The target is the LtfC/p132/Gp6 beta-sandwich domain-containing protein from Nocardia.

Target sequence, possibly a single domain: MPIGWRAIRDDIELTRGDFIASRTHPGGALPPGTTAEIVWGTKPSPTTWTATVEGDTVSWLEQQAAVALIPAGTPFVMWIHYPNAETSSTDDYEWVRGVARR

Starting antibody Fv, with heavy chain (HC) and light chain (LC) each numbered sequentially: VH: QVQLVQSGAEVKKPGASVKVSCRASGYTITDYVISWVRQAPGQGLEWMGWIDPDGGNTDYSQKLQGRVTMTTDTSTNTVYMELRTLQSDDTAVYYCARSTWEFDDDGDLVLSIVWGQGTTVTVSS VL: DVVMTQSPLSLPVTLGQPASISCRSSQSVVDSIGITYLNWFQQGPGQSPRRLIYKVSTRDSGVPDRFSGSGSGTDFTLKISRVEAEDVGVYYCMQSDYNPPTFGGGTKVEIK

Folding the sequences together gives this model.
Amino acid sequence: MPIGWRAIRDDIELTRGDFIASRTHPGGALPPGTTAEIVWGTKPSPTTWTATVEGDTVSWLEQQAAVALIPAGTPFVMWIHYPNAETSSTDDYEWVRGVARR
Amino acid sequence: QVQLVQSGAEVKKPGASVKVSCRASGYTITDYVISWVRQAPGQGLEWMGWIDPDGGNTDYSQKLQGRVTMTTDTSTNTVYMELRTLQSDDTAVYYCARSTWEFDDDGDLVLSIVWGQGTTVTVSS
Amino acid sequence: DVVMTQSPLSLPVTLGQPASISCRSSQSVVDSIGITYLNWFQQGPGQSPRRLIYKVSTRDSGVPDRFSGSGSGTDFTLKISRVEAEDVGVYYCMQSDYNPPTFGGGTKVEIK
Repeated sequence: MPIGWRAIRDDIELTRGDFIASRTHPGGALPPGTTAEIVWGTKPSPTTWTATVEGDTVSWLEQQAAVALIPAGTPFVMWIHYPNAETSSTDDYEWVRGVARR
Repeated sequence: QVQLVQSGAEVKKPGASVKVSCRASGYTITDYVISWVRQAPGQGLEWMGWIDPDGGNTDYSQKLQGRVTMTTDTSTNTVYMELRTLQSDDTAVYYCARSTWEFDDDGDLVLSIVWGQGTTVTVSS
Repeated sequence: DVVMTQSPLSLPVTLGQPASISCRSSQSVVDSIGITYLNWFQQGPGQSPRRLIYKVSTRDSGVPDRFSGSGSGTDFTLKISRVEAEDVGVYYCMQSDYNPPTFGGGTKVEIK
């Protein structure tokens, strides 16, 4: 990958309860159509937690039953996808990488 | 120092079952998943499955589904692998392994493995 | 599952000479940021496997520099520049990009 966009290296702490998290994008409101998710595990069948994107804020709410299914140490990538009008697709960036901590 | 210590060698007849133990020291068994890998004489390594000792979730190889069960005893910091309906081609050394994803010096996540010493299981008439 | 194919299966080598082991994966084992999850393990007689190399070419801690890895796409190579008596054993490639991780069939290195 080129220098300039590199994923933050950090772990996600998973407790016995719901997973409730948010992150604010530092550049202000995100373009309409921006999506984000946490992708847990390796190929071919990872688990995906889709974010709600509103304004400059990216947020998750996952119920404890879903949280309980993620084993300790499971790797993840947190993605952000910006719409790209020139290609009619998305510009995809890895925002955070790490593992589950319990 | 992290160690995985397995139970001793076993000799079984076809149709029997075997249960191999894997006791962890140097860490709490529920912190990481444990994989089981076997190696038939003169053959390569074959992944059997893994268990998350926190909650007991498992994922078994399709070849062994229905014949293998992995369990945990958290009070003894131990996981177990039971293989049922043994056949002669189940003769192998069975390894438990702690598989963890860890950041390396470059900041990349890589799979790290700590192996048990192996348990020889011989299935003969 | 990703199939890992090694060659040769047996590699007799004169002490002090180089050895080369090939590994081919049935599909790419590269993640979304370009990291190739190709590993090499060494297993001495009666011993558990020991990781030698990860990420195609990165030597694990304590691994002598006579061991080197290379490759791209689906074709990978482990080289031993000067084989020593302690290098006898079976060498496996392994991919960890896909669940389950899968091993090659192994290459037995022995001194002739």

All structures and binding effects described here are computed predictions, not measurements.

## Design 1

Q: What does HC F103V do in CDR-H3?

A: It underperforms the starting baseline in silico. HC Phe103 rests against target Arg9 and Gly98, whereas valine makes no lasting contact. The short, branched side chain probably cannot cover the surface that the ring does.

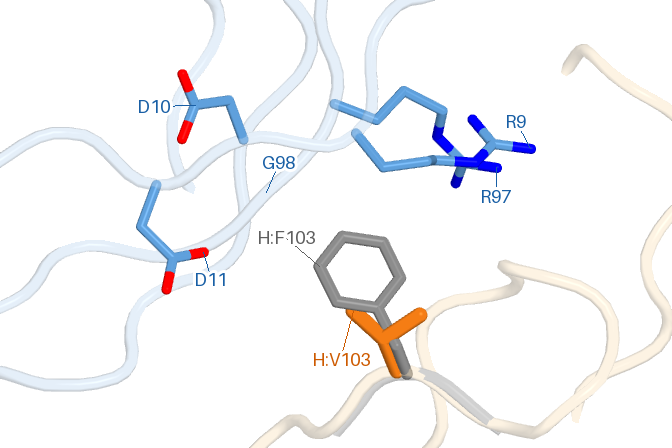
HC F103V near target Arg9 and Gly98, with the old side chain in gray, the new one in orange and target residues in blue. Dashes in these pictures mark polar contacts in a single prediction; only those that persist from model to model count as bonds in the text.

## Design 2

Q: How does HC D108W, also in CDR-H3, fare?

A: It underperforms by a wide margin in silico. HC Asp108 forms a salt bridge with target Arg9, and with tryptophan the complex has no reliable predicted arrangement. Losing the charge, adding bulk, or both may be responsible.

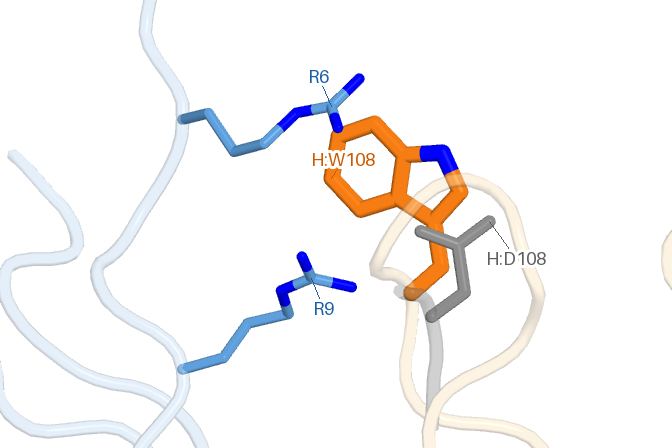
HC D108W with target Arg6 and Arg9.

## Design 3

Q: What follows from HC D31S + LC I33A, in CDR-H1 and CDR-L1?

A: The pair outperforms the baseline in silico, and both changes are carried forward. HC position 31 only grazes target Ala72, before and after. LC Ile33 lies against target Glu94, while the smaller alanine just brushes Glu94 and Arg97. Next door, LC Ser32 gains a hydrogen bond to target Arg97. Trimming a hydrophobic side chain beside charged residues may let the loop settle better, but neither change is tested alone.

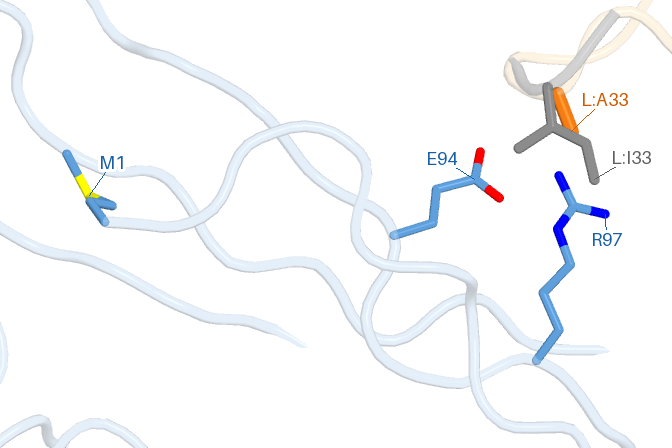
LC I33A with target Glu94 and Arg97.

## Design 4

Q: What happens with HC V33R + F103Y, in CDR-H1 and CDR-H3?

A: In silico, this design greatly underperforms the baseline. HC Arg33 presses on target Pro71, which valine scarcely reaches. HC Tyr103 hydrogen-bonds to target Asp11, in place of phenylalanine's packing on Arg9 and Gly98. HC Asp108 picks up a salt bridge to target Arg9, absent from the current baseline, but HC Asp52 loses its hydrogen bond to the target Ala72 backbone. The new polar contacts apparently do not repay what is disturbed, and either change could be the cause.

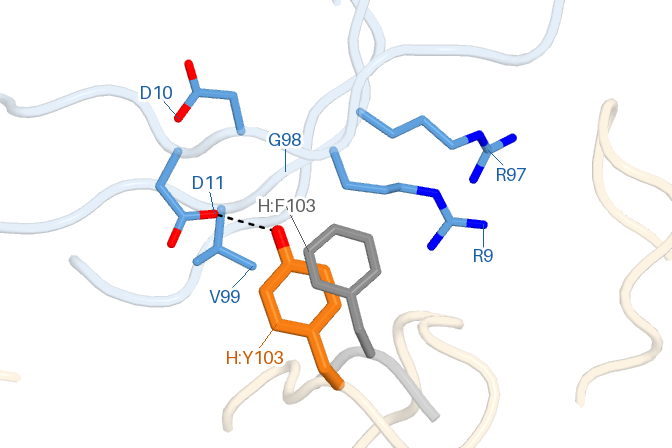
HC F103Y with target Arg9, Asp11 and Gly98.

## Design 5

Q: Where does LC D97Q, in CDR-L3, leave the design?

A: It underperforms heavily in silico. LC Asp97 holds target Lys43 through a salt bridge, packing and a hydrogen bond between their backbones. Glutamine is longer and neutral, and no dependable pose emerges with it. This suggests that a short acidic side chain helps anchor the loop on the lysine.

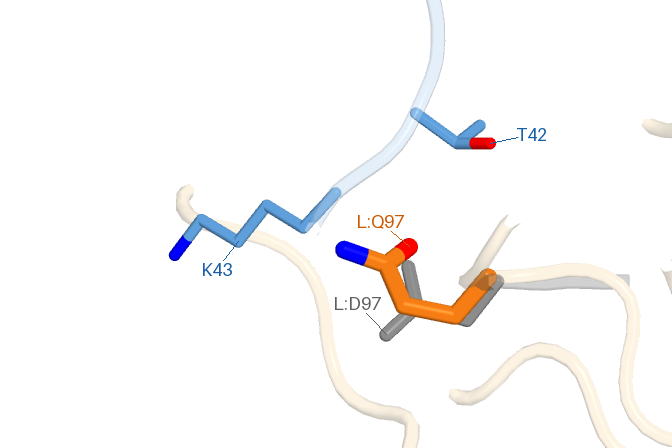
LC D97Q with target Thr42 and Lys43.

## Design 6

Q: What comes of LC V30I + D97G, in CDR-L1 and CDR-L3?

A: Together they underperform sharply in silico. The backbone hydrogen bond from LC Val30 to target Lys43 disappears, leaving isoleucine in only faint contact. LC Gly97 merely skims target Thr42 and Lys43, and LC Tyr98 comes away from target Pro44. Glycine has no side chain to pair with the lysine, a plausible cause, although the isoleucine may contribute.

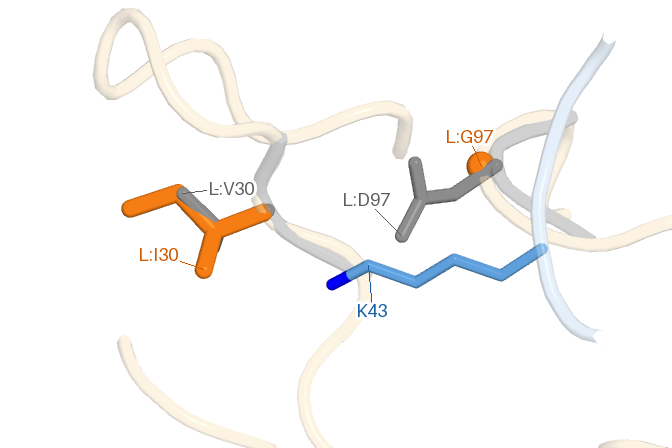
LC D97G + V30I with target Lys43.

## Design 7

Q: How does HC F103I compare with the baseline?

A: It underperforms by a long way in silico. Isoleucine still sits against target Arg9 and Gly98, so the local contacts alone do not explain the result. Elsewhere, HC Leu109 leaves target Val99, and LC Ser32 stops hydrogen-bonding to target Glu94 and Arg97. Taken with the valine result, this suggests that the flat ring supports the surrounding fit in a way that branched side chains do not.

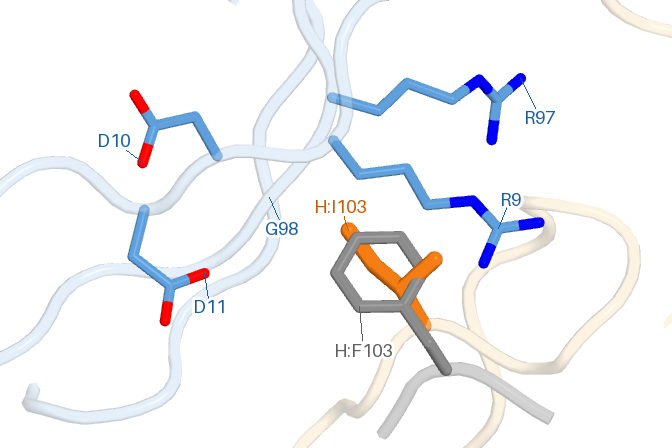
HC F103I with target Arg9, Arg97 and Gly98.

## Design 8

Q: What is the effect of LC Y98D in CDR-L3?

A: The design underperforms in silico. LC Tyr98 lies across target Lys43 and Pro44, while aspartate reaches only the lysine. Neighboring LC Asp97 also loses its backbone hydrogen bond with Lys43. An extra negative charge near a lysine might seem attractive, but the ring probably does more by covering the proline and steadying the loop.

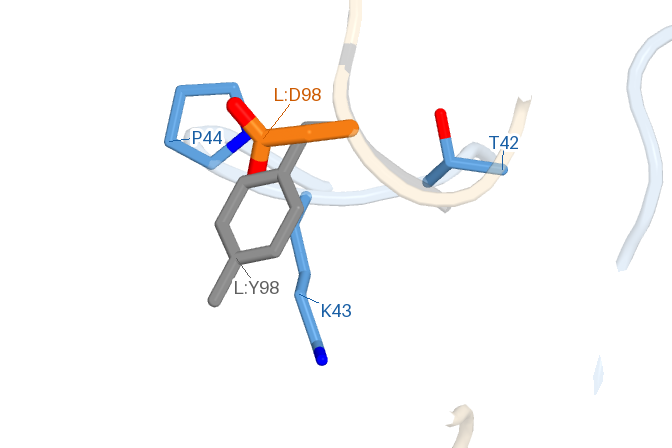
LC Y98D with target Thr42, Lys43 and Pro44.

## Design 9

Q: What does LC D97L bring?

A: It severely underperforms the baseline in silico, and the complex cannot be placed with confidence. Leucine branches much as aspartate does but cannot form the salt bridge to target Lys43. As with glutamine, the missing charge is a likely reason.

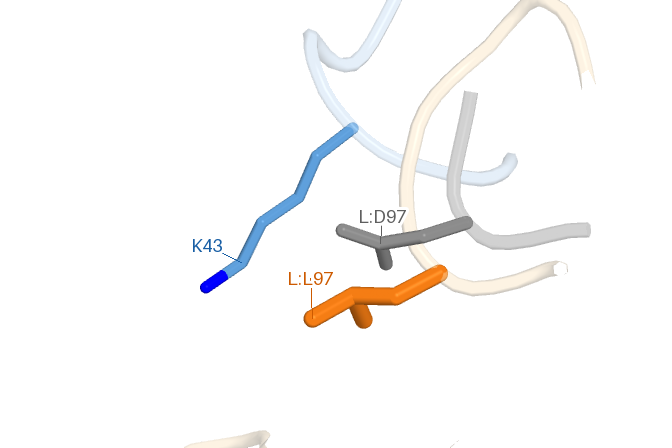
LC D97L with target Lys43.

## Design 10

Q: How does HC D106G + LC D97E, in CDR-H3 and CDR-L3, turn out?

A: This combination greatly underperforms in silico. The backbone of HC Asp106 hydrogen-bonds to target Arg9, whereas glycine holds no consistent contact. LC Glu97 keeps the salt bridge and packing with target Lys43 but loses the backbone hydrogen bond, and LC Ser32 lets go of target Arg97. Keeping the charge is not enough in this pairing. Glutamate's extra length may displace its loop, or glycine may loosen CDR-H3.

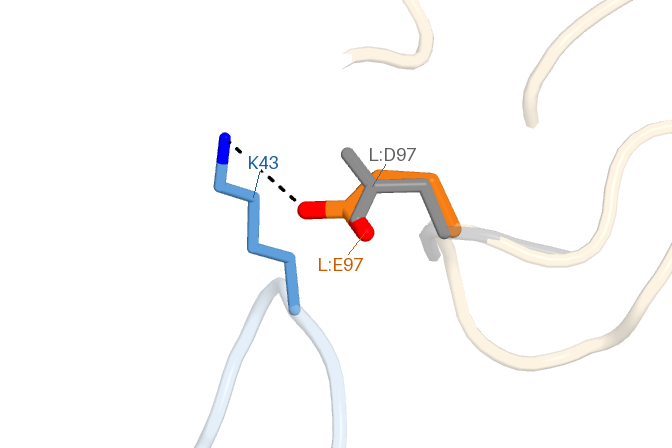
LC D97E with target Lys43.

## Design 11

Q: What results from HC F103N + LC S32M, in CDR-H3 and CDR-L1?

A: In silico, it underperforms by a large margin. HC Asn103 retains packing on target Arg9 but not Gly98. LC Met32 still rests on target Trp79, yet lacks the hydroxyl with which serine bonds to target Glu94 and Arg97. HC Tyr32 gains contact with target Gly73, while HC Leu109 leaves target Val99. Both the lost ring and the lost hydroxyl could matter.

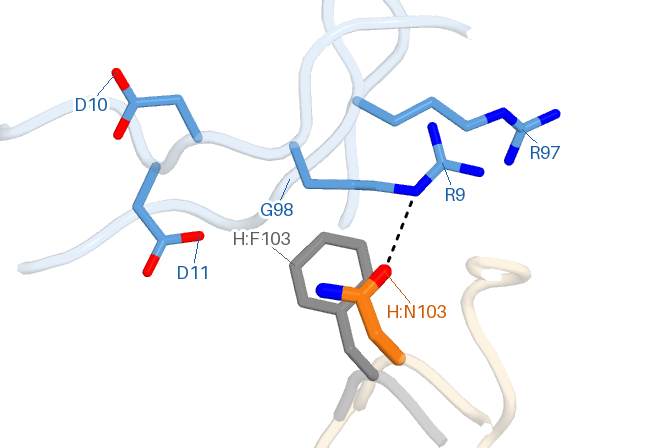
HC F103N with target Arg9 and Gly98.

## Design 12

Q: How do HC G107L + LC N99T, in CDR-H3 and CDR-L3, perform?

A: They markedly underperform the baseline in silico. HC Leu107 keeps glycine's backbone hydrogen bond to target Arg9 and adds packing there. LC Thr99 keeps asparagine's backbone bond with target Lys43 and adds hydrogen bonding to Thr42. HC Asp52, however, loses its bond to the target Ala72 backbone. These contacts do not readily explain so large a drop. One possibility is that CDR-H3 needs a backbone shape that glycine adopts more easily.

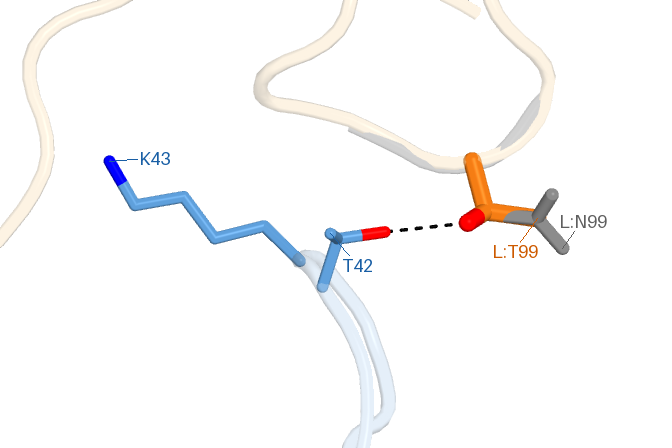
LC N99T with target Thr42 and Lys43.

## Design 13

Q: What happens with HC D52Y in CDR-H2?

A: It outperforms the baseline in silico and is carried forward. HC Asp52 packs on target Pro71 and hydrogen-bonds to the Ala72 backbone. Tyrosine keeps Pro71, extends onto Leu69 and bonds to the Ala68 backbone instead. Its ring likely suits this nonpolar patch, while its hydroxyl can still pair with the backbone.

The surroundings shift too. HC Ser31 gains a backbone hydrogen bond with target Ala72 and packs on target Arg102, and HC Tyr32 settles on Ala72. The gain comes despite lost contacts between HC Trp50 and target Pro71, HC Asn57 and target Ala68, and LC Tyr98 and target Pro44.

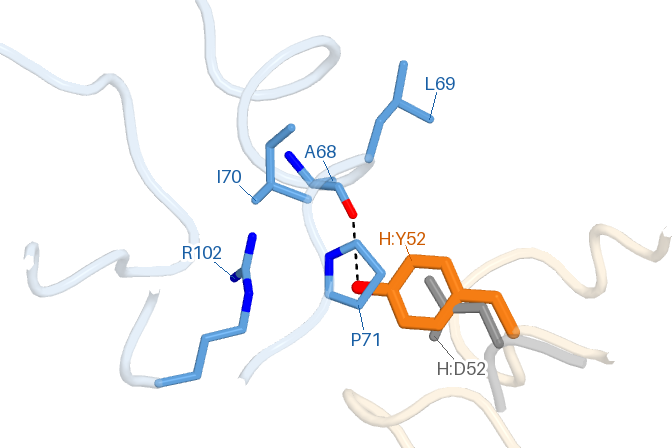
HC D52Y with target Ala68, Leu69 and Pro71, the old binder laid onto the new pose.

## Design 14

Q: What does HC N57G do in CDR-H2?

A: It performs on a par with the baseline in silico and is not kept. HC Asn57 now only brushes target Leu69, and glycine has no stable contact. HC Tyr52 gains a hydrogen bond to the target Ile70 backbone, with no evident benefit. The asparagine seems to contribute little in this pose.

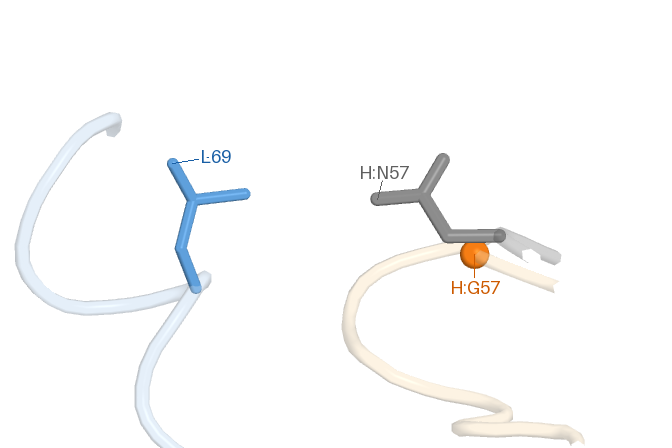
HC N57G with target Leu69.

## Design 15

Q: How does HC W101V + LC Y37G, in CDR-H3 and CDR-L1, compare?

A: The pair underperforms drastically in silico and yields no trustworthy pose. In the baseline, HC Trp101 spans target Thr42 and Pro75 and shares a backbone hydrogen bond with Gly73, while LC Tyr37 only grazes target Arg97. Losing the broad indole ring is the more obvious explanation, but the tyrosine could also support the antibody's own loops.

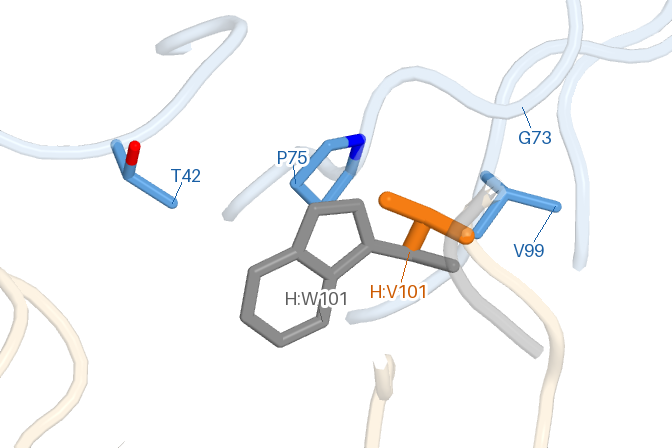
HC W101V with target Thr42, Gly73 and Pro75, the variant laid onto the earlier design's pose.

## Design 16

Q: What follows from HC D106E in CDR-H3?

A: It roughly matches the baseline in silico, so aspartate stays. The backbone of HC Asp106 now hydrogen-bonds to target Arg6. With glutamate it bonds to Arg9 as well, but HC Asp108 loses its salt bridge to Arg9. The gain and loss may offset each other, and a contact made through the backbone can plausibly tolerate either acid.

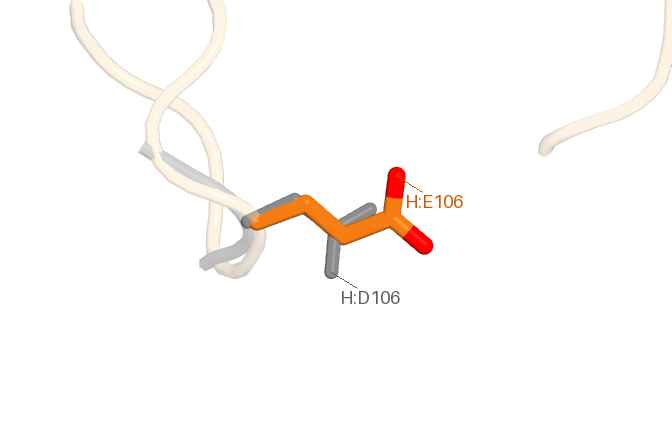
HC D106E, with no target residue close enough to be drawn.

## Design 17

Q: What comes of HC T100L + LC V30E, in CDR-H3 and CDR-L1?

A: In silico, the pair is about level with the baseline, and neither change is retained. HC Leu100 packs on target Gly73 as threonine does, and LC Glu30 preserves valine's backbone hydrogen bond to target Lys43 without adding a salt bridge. HC Tyr52 loses its contacts with target Ala68 and Leu69. Both positions appear to have some latitude, though opposing effects could cancel.

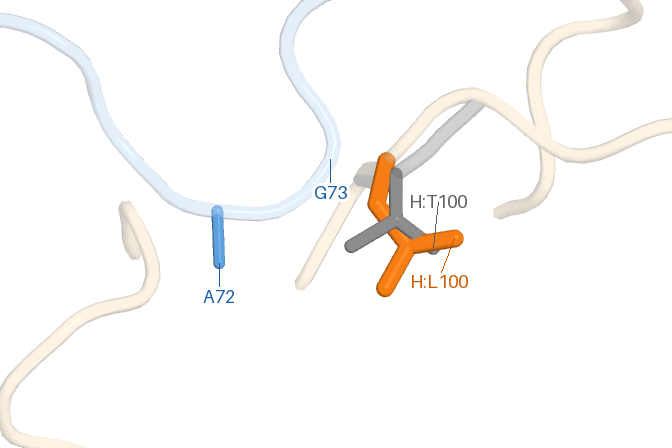
HC T100L with target Ala72 and Gly73.

## The best design

Design 13 is the best overall, carrying HC D31S + D52Y + LC I33A. It greatly outperforms the starting antibody in silico, and its interface is predicted with confidence.

Final sequence: VH: QVQLVQSGAEVKKPGASVKVSCRASGYTITSYVISWVRQAPGQGLEWMGWIYPDGGNTDYSQKLQGRVTMTTDTSTNTVYMELRTLQSDDTAVYYCARSTWEFDDDGDLVLSIVWGQGTTVTVSS VL: DVVMTQSPLSLPVTLGQPASISCRSSQSVVDSAGITYLNWFQQGPGQSPRRLIYKVSTRDSGVPDRFSGSGSGTDFTLKISRVEAEDVGVYYCMQSDYNPPTFGGGTKVEIK

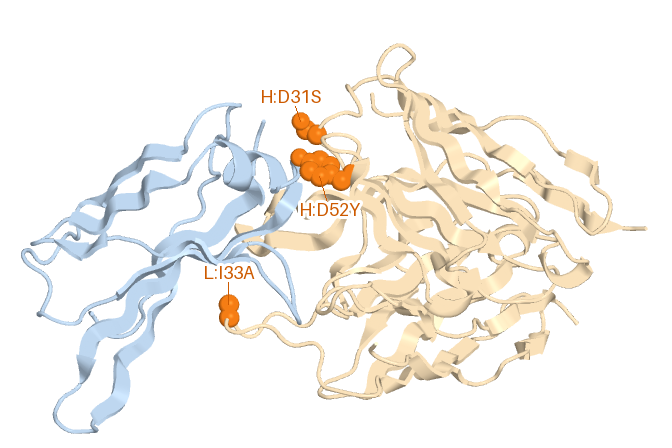
The whole final complex, with the target in pale blue, the binder in pale orange and side chains that differ from the start as orange spheres.

## What this target wants

The predictions favor a short acid at LC 97 facing target Lys43, with aromatic LC Tyr98 beside it and backbone bonds from LC 30 and 99. In CDR-H3, they favor phenylalanine at HC 103 against target Arg9 and Gly98, and aspartate at HC 108 for Arg9. HC Trp101, over target Thr42 and Pro75, and HC Gly107 also look worth keeping, although each is changed only as part of a pair.

The clearest single predicted gain is tyrosine at HC 52, covering target Leu69 and Pro71. Small residues at HC 31 and LC 33 are favored together, with LC Ser32 hydrogen-bonding to target Glu94 and Arg97 and LC Asp31 pairing with Arg97. HC 57 tolerates glycine, and HC 106 accepts either acid.

The predictions argue against neutral residues at LC 97, branched aliphatic residues at HC 103, tryptophan at HC 108 and aspartate at LC 98. They also caution against adding contacts for their own sake, since new bonds here often accompany losses elsewhere in the interface.